# Nanobody against a DUF6894 family protein: reading the interface one mutation at a time

The target is a DUF6894 family protein from Aureimonas altamirensis.

Target sequence: MPLYFFHVAGAVTINDDVGTVLADDHAACLTLVQSTAEVVKDAGDKFCPSAEVRASVVDRDGHSLMQLKLTLMPQRSAPSRR

Starting nanobody sequence: QVQLQESGGGLVQAGGSLRLSCAASGSIFYIVEMGWYRQAPGKEREFVATISSSGSTDYADSVKGRFTISRDNAKNTVYLQMNSLKPEDTAVYYCAVEALTFGPGGPRHDYWGQGTQVTVSS

Predicted starting complex, target first:
């Protein structure tokens, strides 16, 4: 079973130097999605009023398999002053 | 999985101080919360203190003002500074960690250490 490493950058920083053995790339994808959601839930205060998080999964050879990007962007313009 | 190793326990005179440490190791993605619990002989395990990922703390009423919890996220380590110790503080102190890991039953799990003995003599 392949070894995978999970990293998060942006509003939250996580560097995985241990790795996790998972069944396949599909399991790694699900793990990336589920674990990133839990981090966002726990660290929600760090996202307002704007933030970006980039979560990635990498194999043992250093090849990036996929990245999940989450962006919170304010849509409301600041009031004008003249 | 995750292993927790407590240290810093021992025998101390009443009014004295001890600092407990607990280092978490293993397949840890993210630590949500770390804390300390204690169990005196013949009693149920009781809450002592917790610290969240944001640094928010909570304490049992019996230790407020005497105990301080802190964490070092770079080392995955939680500390308990225990001052003004009383004989009533005598117990086995357990480290507890809520962490995100990659295993059966989903990503969020609770882990416990094996405990370290604290004995406060009169």
């Amino acid at each position: 079973m392949p070894l995978y490493f999970f990293h998060v950058a942006g509003a939250v920083t996580i560097n995985d130097d241990v790795g996790t053995v998972l069944a396949d790339d599909h399991a790694a994808c699900l793990t990336l999605v589920q674990s990133t959601a839990e981090v966002v839930k726990d660290a929600g205060d760090k996202f307002c009023p704007s933030a970006e998080v980039r979560a990635s999964v990498v194999d043992r050879d250093g090849h990036s398999l996929m990245q999940l990007k989450l962006t919170l962007m304010p849509q409301r313009s600041a009031p004008s002053r003249r | 999985q995750v292993q927790l190793q407590e240290s810093g326990g021992g025998l101390v005179q009443a009014g004295g101080s001890l600092r407990l440490s607990c280092a978490a190791s293993g397949s840890i993605f993210y630590i949500v919360e770390m804390g300390w619990y204690r169990q005196a002989p013949g009693k149920e395990r009781e809450f002592v203190a917790t610290i969240s990922s944001s640094g928010s703390t909570d304490y049992a009423d019996s230790v407020k003002g005497r105990f301080t919890i802190s964490r070092d996220n770079a080392k995955n380590t939680v500390y308990l500074q225990m001052n003004s110790l009383k004989p009533e503080d005598t117990a086995v102190y357990y480290c507890a960690v809520e962490a995100l890991t990659f295993g059966p039953g989903g990503p969020r799990h609770d882990y416990w250490g094996q405990g370290t003995q604290v004995t406060v003599s009169s």

Every structure here, and every call on whether a mutation helps or hurts binding, is a computer prediction that no experiment has checked.

## Residues 29 and 102, beside the target's Phe6

Trial 1 makes two mutations in the nanobody, Phe29Leu/Pro107Gln, and computed binding goes down. Residues are numbered straight along each chain as shown. In the starting design, the binder's Phe29, in CDR1, lies against the target's Phe6, Val8, Ile14, Ser35 and Val39, a mostly greasy patch. Pro107, in CDR3, only grazes the target's Ser35 and Glu38. With both changed, neither new residue has a pose that can be trusted. Leucine is greasy too, but it is smaller and has no aromatic ring, which may leave that patch less well covered. Since the mutations came together, the drop can't be pinned on either one. The working design is still the starting one.

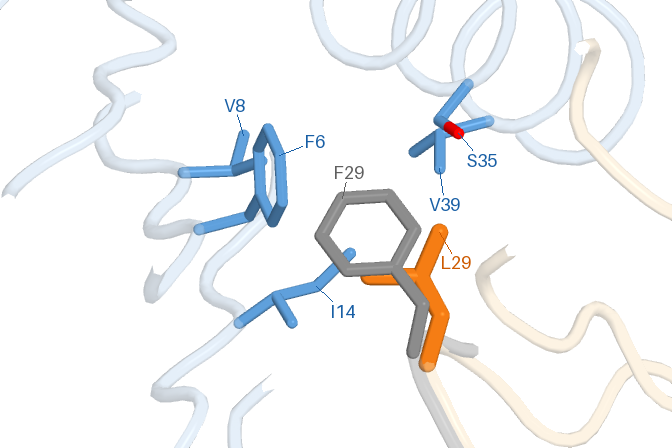
Phe29Leu near the target's Phe6, Val8, Ile14, Ser35 and Val39, with the old side chain in gray, the new one in orange and the target's residues in blue. In every panel, a dashed line is a polar contact in that particular model; a bond that most other predictions lack is treated as absent in the text.

Trial 2 is Phe102Val, and here too computed binding goes down. Phe102 is in CDR3, where its ring rests on the target's Phe6, Thr20 and Thr31. Valine is also hydrophobic, but smaller and not aromatic. The model gives no reliable placement for Val102, so the contacts can't say which part of the old packing matters. Phe102 stays in the working design.

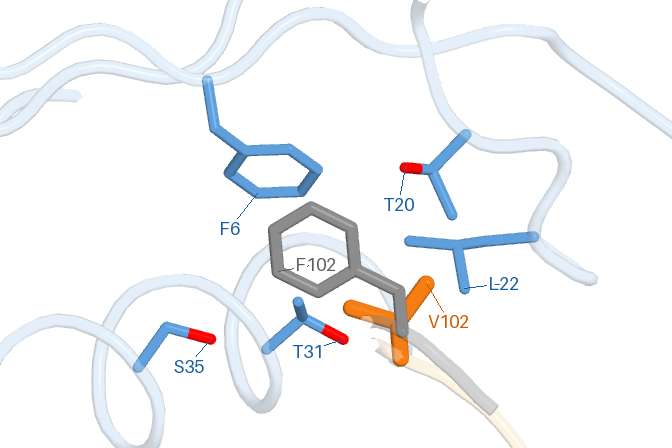
Phe102Val, shown with target residues Phe6, Thr20, Leu22, Thr31 and Ser35.

## Residues 30 and 32, beside the target's Asp42

Trial 3 moves to CDR1 with Tyr30Met, and computed binding goes down. The binder's Tyr30 does two jobs: it packs against the target's Ile14, Val39 and Asp42, and it hydrogen-bonds to Asp42. Methionine can still offer a greasy surface, but it has neither the ring nor the hydroxyl group. Losing that polar partner for Asp42 is a likely part of the cost, although Met30 itself isn't placed with any confidence. Tyr30 is kept.

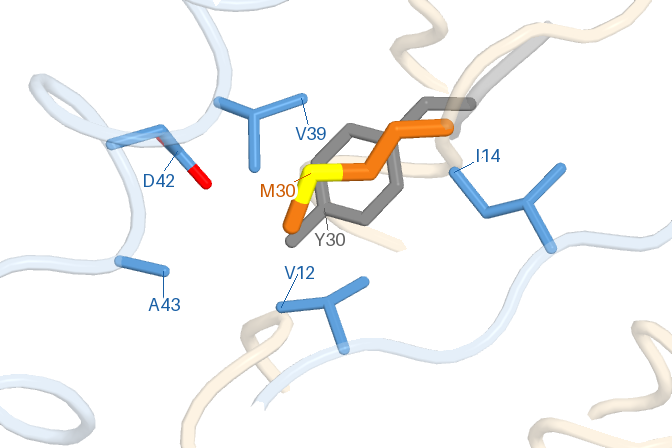
Tyr30Met, with Val12, Ile14, Val39, Asp42 and Ala43 of the target.

Trial 4 is Val32Ile, also in CDR1, and computed binding goes up. Before and after, residue 32 touches the same target residue, Asp42. Isoleucine is slightly larger than valine and just as hydrophobic, so it may simply cover a little more surface. The contacts offer no fuller explanation. In fact, the one other change looks unhelpful: the binder's Arg108, in CDR3, now sits close to the target's Lys41, which carries the same charge. Ile32 joins the working design.

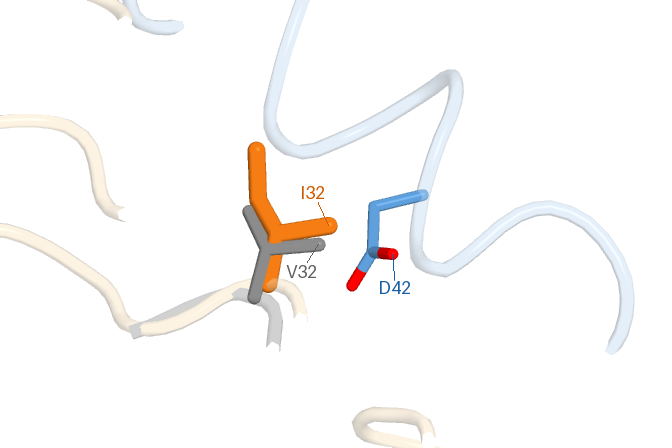
Val32Ile beside the target's Asp42.

Trial 5 returns to the neighboring position with Tyr30Phe, and computed binding goes down sharply. This is the most telling swap available at residue 30, because phenylalanine keeps the aromatic ring and drops only the hydroxyl. The old side chain packs on the target's Ile14, Val39 and Asp42 and hydrogen-bonds to Asp42; the new one has no dependable pose. The likely reading is that a ring alone is not enough, and that the polar group facing the acidic Asp42 matters. The working design keeps Tyr30 alongside Ile32.

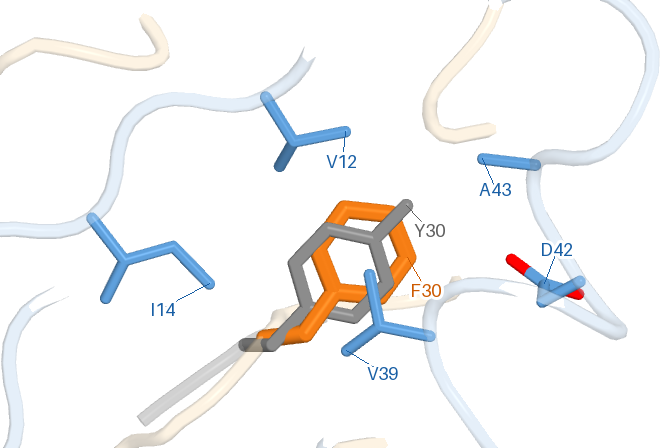
Tyr30Phe, with target residues Val12, Ile14, Val39, Asp42 and Ala43.

## The start of CDR1, residues 27 and 29

Trial 6 combines Ser27Arg/Phe29Tyr, and computed binding goes up. Before the change, the binder's Ser27 only brushes the target's Val18. Arg27 forms a salt bridge with Asp16, packs on Val18, and hydrogen-bonds to Thr20 and to the backbone of Gly19. At position 29, the phenylalanine packs on the target's Phe6, Val8, Ile14 and Ser35. The tyrosine gives up Val8 and Ser35 but reaches Asp16, stays on Phe6 and Ile14, and adds a hydrogen bond to the backbone of Phe6.

There are shifts in CDR3 as well: Leu100 now packs on Ser35, while Arg108 packs on Glu38 and is no longer crowded by Lys41. Pairing a positive side chain with the acidic Asp16 is a plausible source of the gain, but the trial can't divide the credit between the two mutations. Both enter the working design.

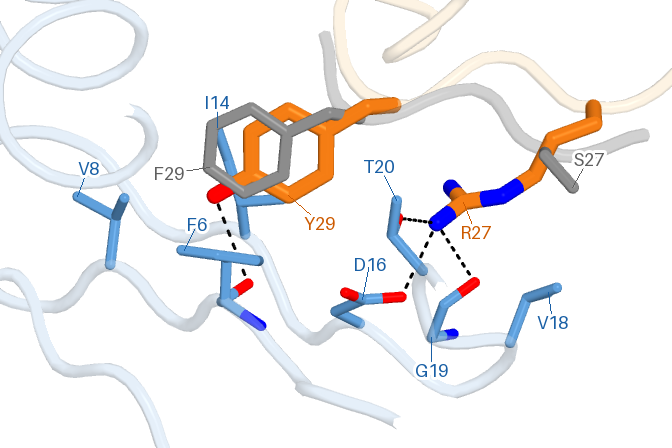
Phe29Tyr and Ser27Arg, with the target's Phe6, Val8, Ile14, Asp16, Val18, Gly19 and Thr20.

## Residues 100 and 102 in CDR3, and Tyr30 again

Trial 7 is Leu100Phe, and computed binding goes down sharply. The binder's Leu100 sits in CDR3, against Ser35 and Glu38 on a helix of the target. Phenylalanine is still hydrophobic but bulkier, and the model can't place it convincingly. Too much size for the space is a reasonable guess. Leu100 stays.

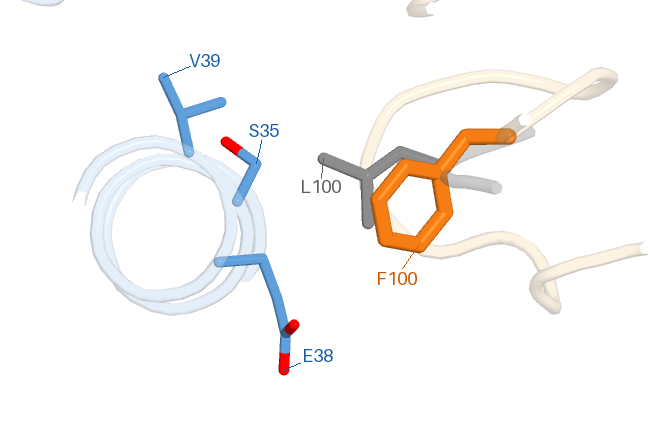
Leu100Phe, with Ser35, Glu38 and Val39 of the target.

Trial 8 tests Tyr30Val, and again computed binding goes down sharply. Valine is hydrophobic, which might seem to suit the target's Ile14 and Val39, yet it is much smaller than tyrosine and has nothing to hydrogen-bond to Asp42. No trustworthy pose emerges for it. Losing both the ring and the polar group probably accounts for the drop, in line with the methionine and phenylalanine results. The working design does not change.

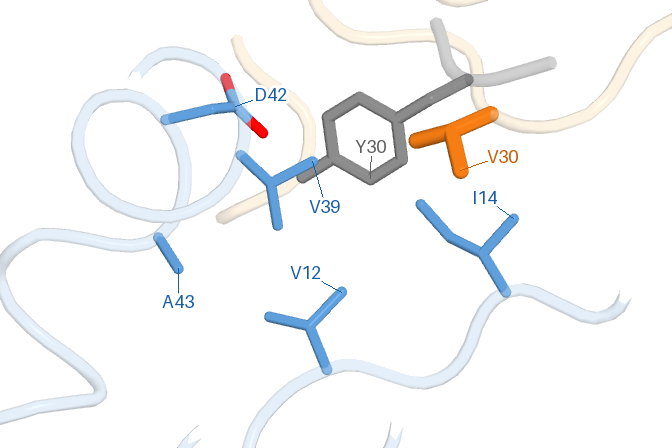
Tyr30Val, with the target's Val12, Ile14, Val39, Asp42 and Ala43.

Trial 9 is Phe102Pro, and computed binding goes up. On paper, the residue itself loses packing: Phe102 covers the target's Phe6, Thr20, Thr31 and Ser35, while Pro102 packs only on Phe6. It does gain a hydrogen bond from its own backbone to Thr20.

The rest of CDR3 also changes. Leu100 trades Ser35 for Val39, Pro104 now packs on Leu22, and Pro107 packs on Glu38. These new contacts may together repay what the ring gave up. Small size alone can't be the explanation, because valine at this position did not help. Pro102 is carried forward.

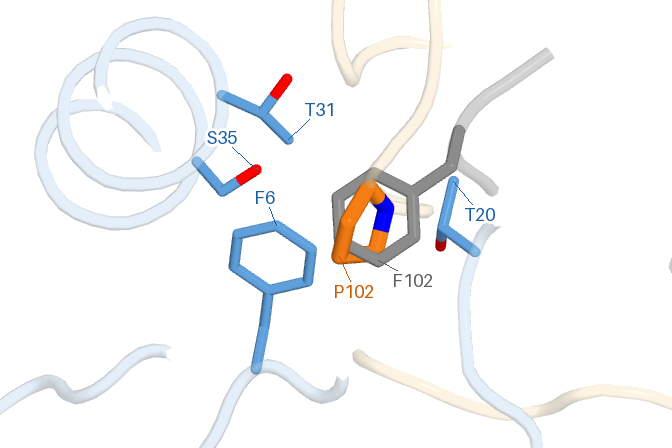
Phe102Pro, with target residues Phe6, Thr20, Thr31 and Ser35.

Trial 10 repeats Leu100Phe, now in a design that carries Pro102, and computed binding goes down, though not as steeply as before. This time the new side chain has a readable pose. Leu100 packs on the target's Glu38 and Val39; Phe100 packs on Ser35 and Glu38, so it loses the greasy partner, Val39.

There are losses further away too. Arg27 no longer has its salt bridge with Asp16 or its hydrogen bond to Thr20, and Pro107 leaves Gln34. The only gain is Pro102 packing on Ser35. A bulkier side chain may be disturbing the fit of its neighbors. Leu100 remains.

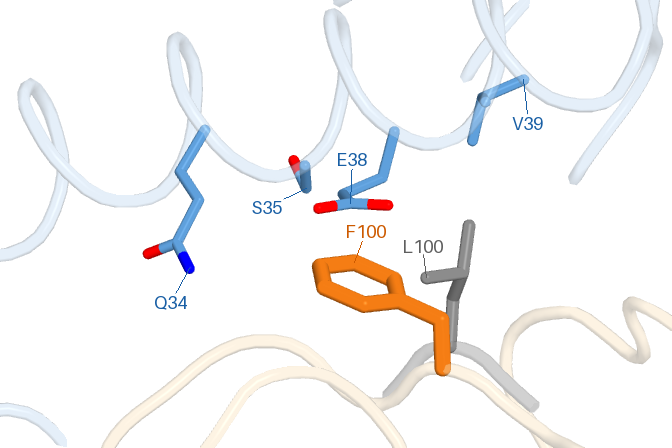
Leu100Phe in the later design, with the target's Gln34, Ser35, Glu38 and Val39.

Trial 11 is Tyr30Arg, and computed binding goes down sharply. This one is instructive because arginine's positive charge should, in principle, attract the target's Asp42. But Tyr30 also packs on Ile14 and Val39, and a charged side chain is a poor match for those hydrophobic neighbors. That is probably why opposite charge does not rescue the swap, though Arg30 has no firm pose to confirm it. Tyr30 stays put.

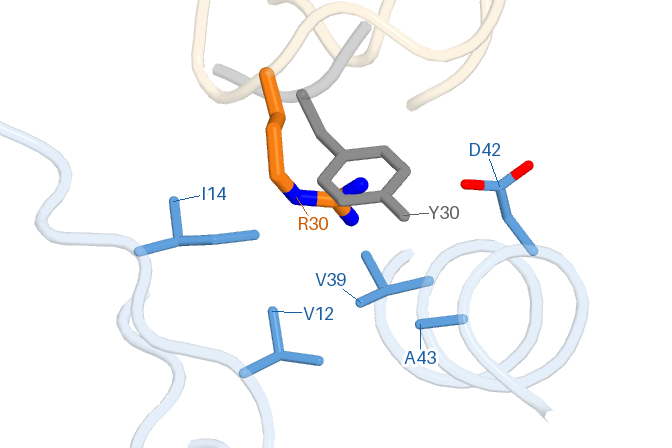
Tyr30Arg laid onto the earlier design's pose, with Val12, Ile14, Val39, Asp42 and Ala43 of the target.

Trial 12 tries Leu100Asn, and computed binding goes down sharply. Asparagine is close to leucine in size but polar. The old side chain packs on the target's Glu38 and Val39, and the new one has no placement worth relying on. Since the size is similar, the loss of hydrophobic character is the likelier problem. The working design keeps its leucine.

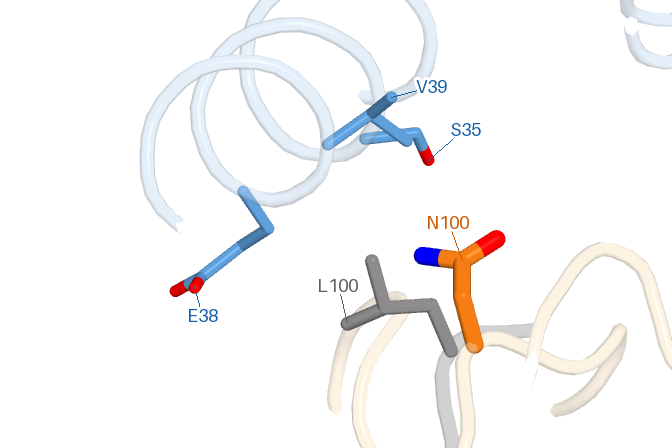
Leu100Asn laid onto the earlier design's pose, with the target's Ser35, Glu38 and Val39.

Trial 13 pairs Arg27Gly/Tyr30Arg, and computed binding goes down sharply. Glycine removes the whole side chain that holds Asp16, Val18, Gly19 and Thr20 on the target, while Arg30 replaces the tyrosine that packs on Ile14, Val39 and Asp42 and hydrogen-bonds to Asp42. Neither new residue is placed reliably. Tyr30Arg alone already produced a sharp drop, so this trial says little about how much Arg27 contributes. Both original residues stay in the working design.

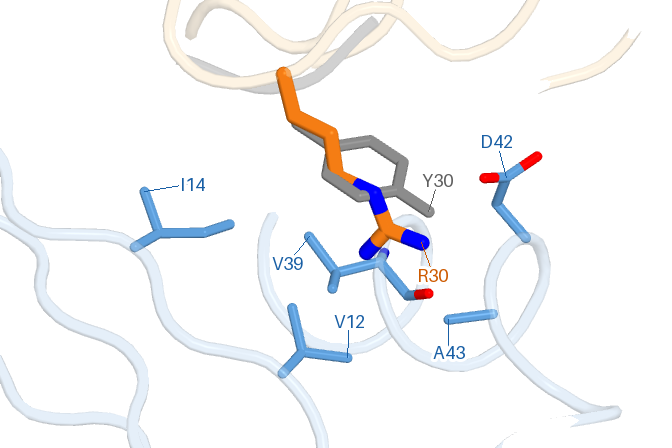
Tyr30Arg laid onto the earlier design's pose, with target residues Val12, Ile14, Val39, Asp42 and Ala43.

## CDR1, CDR2 and CDR3 around the same site

Trial 14 is Tyr29Phe/Gly105Ser, and computed binding goes down. Phe29 still packs on the target's Phe6 and Ile14, but loses Asp16 and the hydrogen bond to the backbone of Phe6. Residue 105, in CDR3, has no steady contact with the target as either glycine or serine.

Elsewhere, Arg27 loses its salt bridge with Asp16, Leu100 loses Val39, and Pro102 swaps Phe6 for Thr31. The missing hydroxyl at position 29 is a natural suspect, but with two mutations made at once it remains only that. Tyr29 and Gly105 are kept.

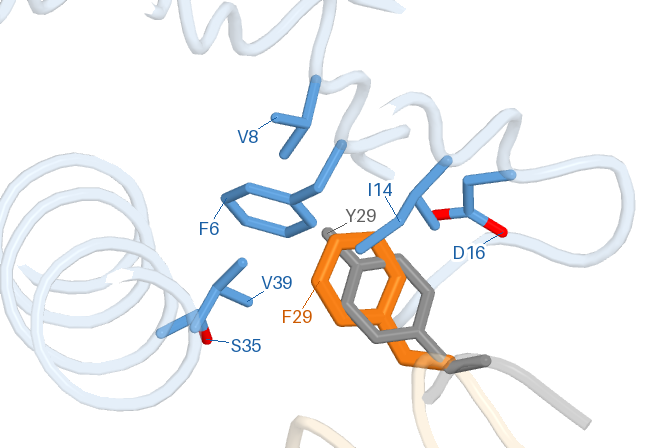
Tyr29Phe, with the target's Phe6, Val8, Ile14, Asp16, Ser35 and Val39.

Trial 15 puts threonine at two positions, Tyr29Thr/Pro102Thr, and computed binding goes down sharply. Both old residues pack on the target's Phe6. Tyr29 also touches Ile14 and Asp16 and hydrogen-bonds to the backbone of Phe6, while Pro102 hydrogen-bonds to Thr20 through its own backbone. Threonine has a hydroxyl but no ring, so at position 29 it probably covers far less of the greasy surface. Neither threonine is confidently posed, and the shares of the loss can't be separated. The working design is unchanged.

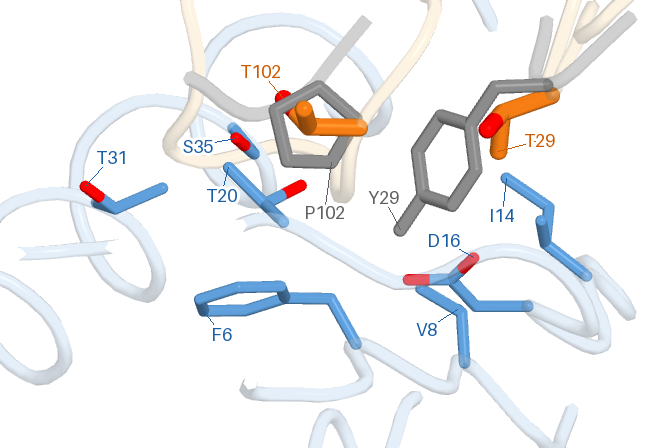
Tyr29Thr and Pro102Thr laid onto the earlier design's pose, with Phe6, Ile14, Asp16, Thr20 and other nearby target residues.

Trial 16 is Ser53Tyr, the one mutation in CDR2, and computed binding goes down sharply. The binder's Ser53 is small and hydrogen-bonds to the target's Asp42, the same residue that Tyr30 holds. Tyrosine also has a hydroxyl, so polarity alone doesn't explain the result; its much greater bulk may be what fails to fit. The model finds no solid pose for it. Ser53 stays.

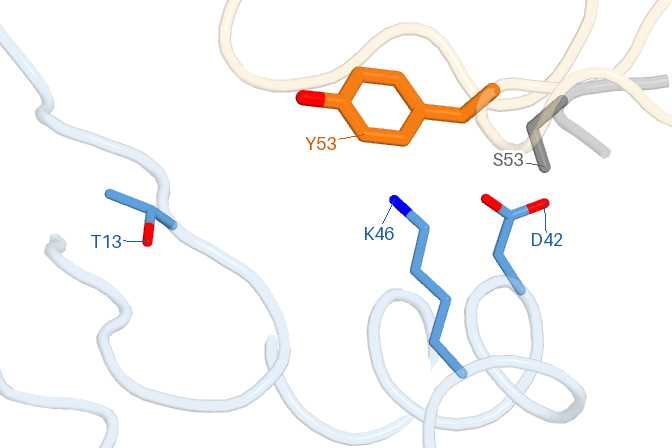
Ser53Tyr, with the target's Thr13, Asp42 and Lys46.

Trial 17 combines Pro102Phe/Arg108Ala, and computed binding goes down sharply. The first mutation restores the starting residue at 102, giving up the proline's packing on Phe6 and its backbone hydrogen bond to Thr20. The second removes a positive charge that sits near the target's Lys41. Taking away a like charge ought to help if anything, so that contact doesn't explain a loss. Neither new side chain has a trustworthy pose, and how much each mutation costs stays open. Pro102 and Arg108 are retained.

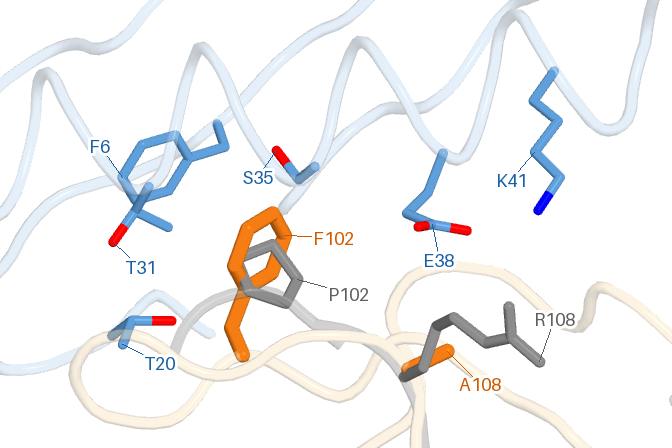
Pro102Phe and Arg108Ala, with Phe6, Thr20, Thr31, Ser35, Glu38 and Lys41 of the target.

Trial 18 brings in two large aromatic residues, Arg27Trp/Pro102Tyr, and computed binding goes down sharply. Tryptophan carries no positive charge, so it can't replace Arg27's salt bridge with the target's Asp16, a likely contributor to the loss. Arg27's contacts with Val18, Gly19 and Thr20 are in doubt as well, as are Pro102's packing on Phe6 and its backbone hydrogen bond to Thr20. With no dependable pose for either newcomer, the effects can't be told apart. The working design holds.

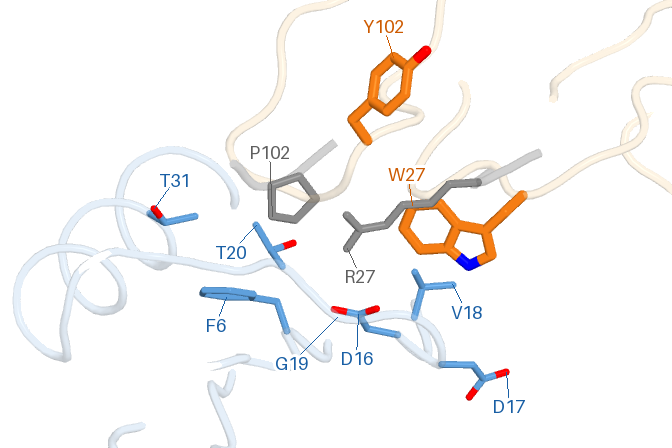
Arg27Trp and Pro102Tyr, with the target's Phe6, Asp16, Asp17, Val18, Gly19, Thr20 and Thr31.

Trial 19 is Leu100Ile, and computed binding goes up. The two side chains have the same atoms, arranged differently. Leu100 packs on the target's Glu38 and Val39; Ile100 keeps both and adds Ser35. Nearby, Arg27 gains packing on Gly19 and Pro102 gains Ser35. A hydrophobic residue of unchanged size that touches more of the helix is a sensible explanation for the gain. Ile100 enters the working design.

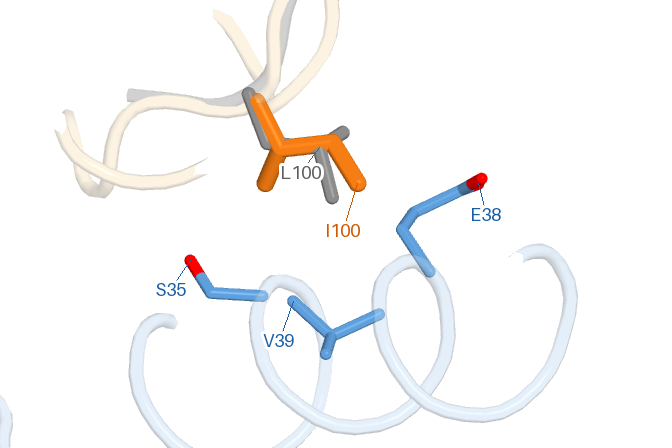
Leu100Ile, with target residues Ser35, Glu38 and Val39.

## The finished interface

The best design carries Ser27Arg, Phe29Tyr, Val32Ile, Leu100Ile and Phe102Pro, and its computed binding is far above that of the starting nanobody.

Final nanobody sequence: QVQLQESGGGLVQAGGSLRLSCAASGRIYYIIEMGWYRQAPGKEREFVATISSSGSTDYADSVKGRFTISRDNAKNTVYLQMNSLKPEDTAVYYCAVEAITPGPGGPRHDYWGQGTQVTVSS

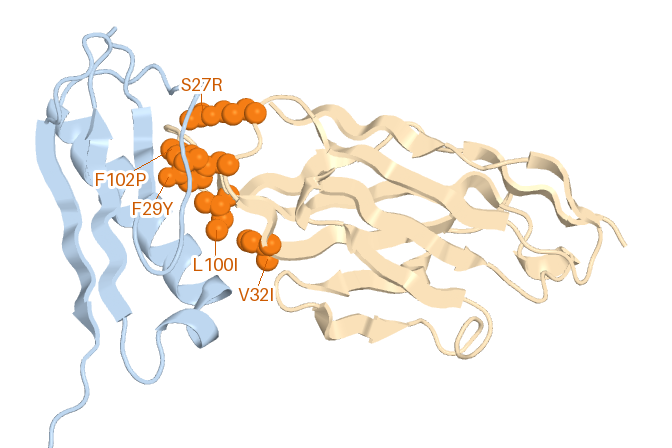
The whole final complex, with the target in pale blue, the binder in pale orange and the side chains that differ from the start as orange spheres.

## What this target wants from a binder

The firmest lesson is at binder position 30. The predictions favor tyrosine, which packs on the target's Ile14 and Val39 while hydrogen-bonding to Asp42. Methionine, phenylalanine, valine and arginine each fail there on their own, so the position seems to need the ring and the hydroxyl together. Next to it, isoleucine is preferred to valine at 32, and a small serine at 53 also serves Asp42, where a bulky tyrosine is best avoided.

Position 100 calls for a medium-sized hydrophobic side chain against Ser35, Glu38 and Val39. Isoleucine does better than leucine, while larger phenylalanine and polar asparagine both lose. At 102, proline beats phenylalanine in a direct swap. Valine also fell short of phenylalanine, and threonine and tyrosine lost only in pairs, so the case against those two is less certain.

At the start of CDR1, the predictions favor a positive arginine at 27, facing Asp16, and a tyrosine at 29, resting on Phe6 and Ile14. The two arrived together, and every later change to either was paired with another mutation, so their separate worth is unknown. Arg108 forms a salt bridge with Glu38 in the final model despite having Lys41 nearby. Keeping it looks prudent, but it was never tested alone.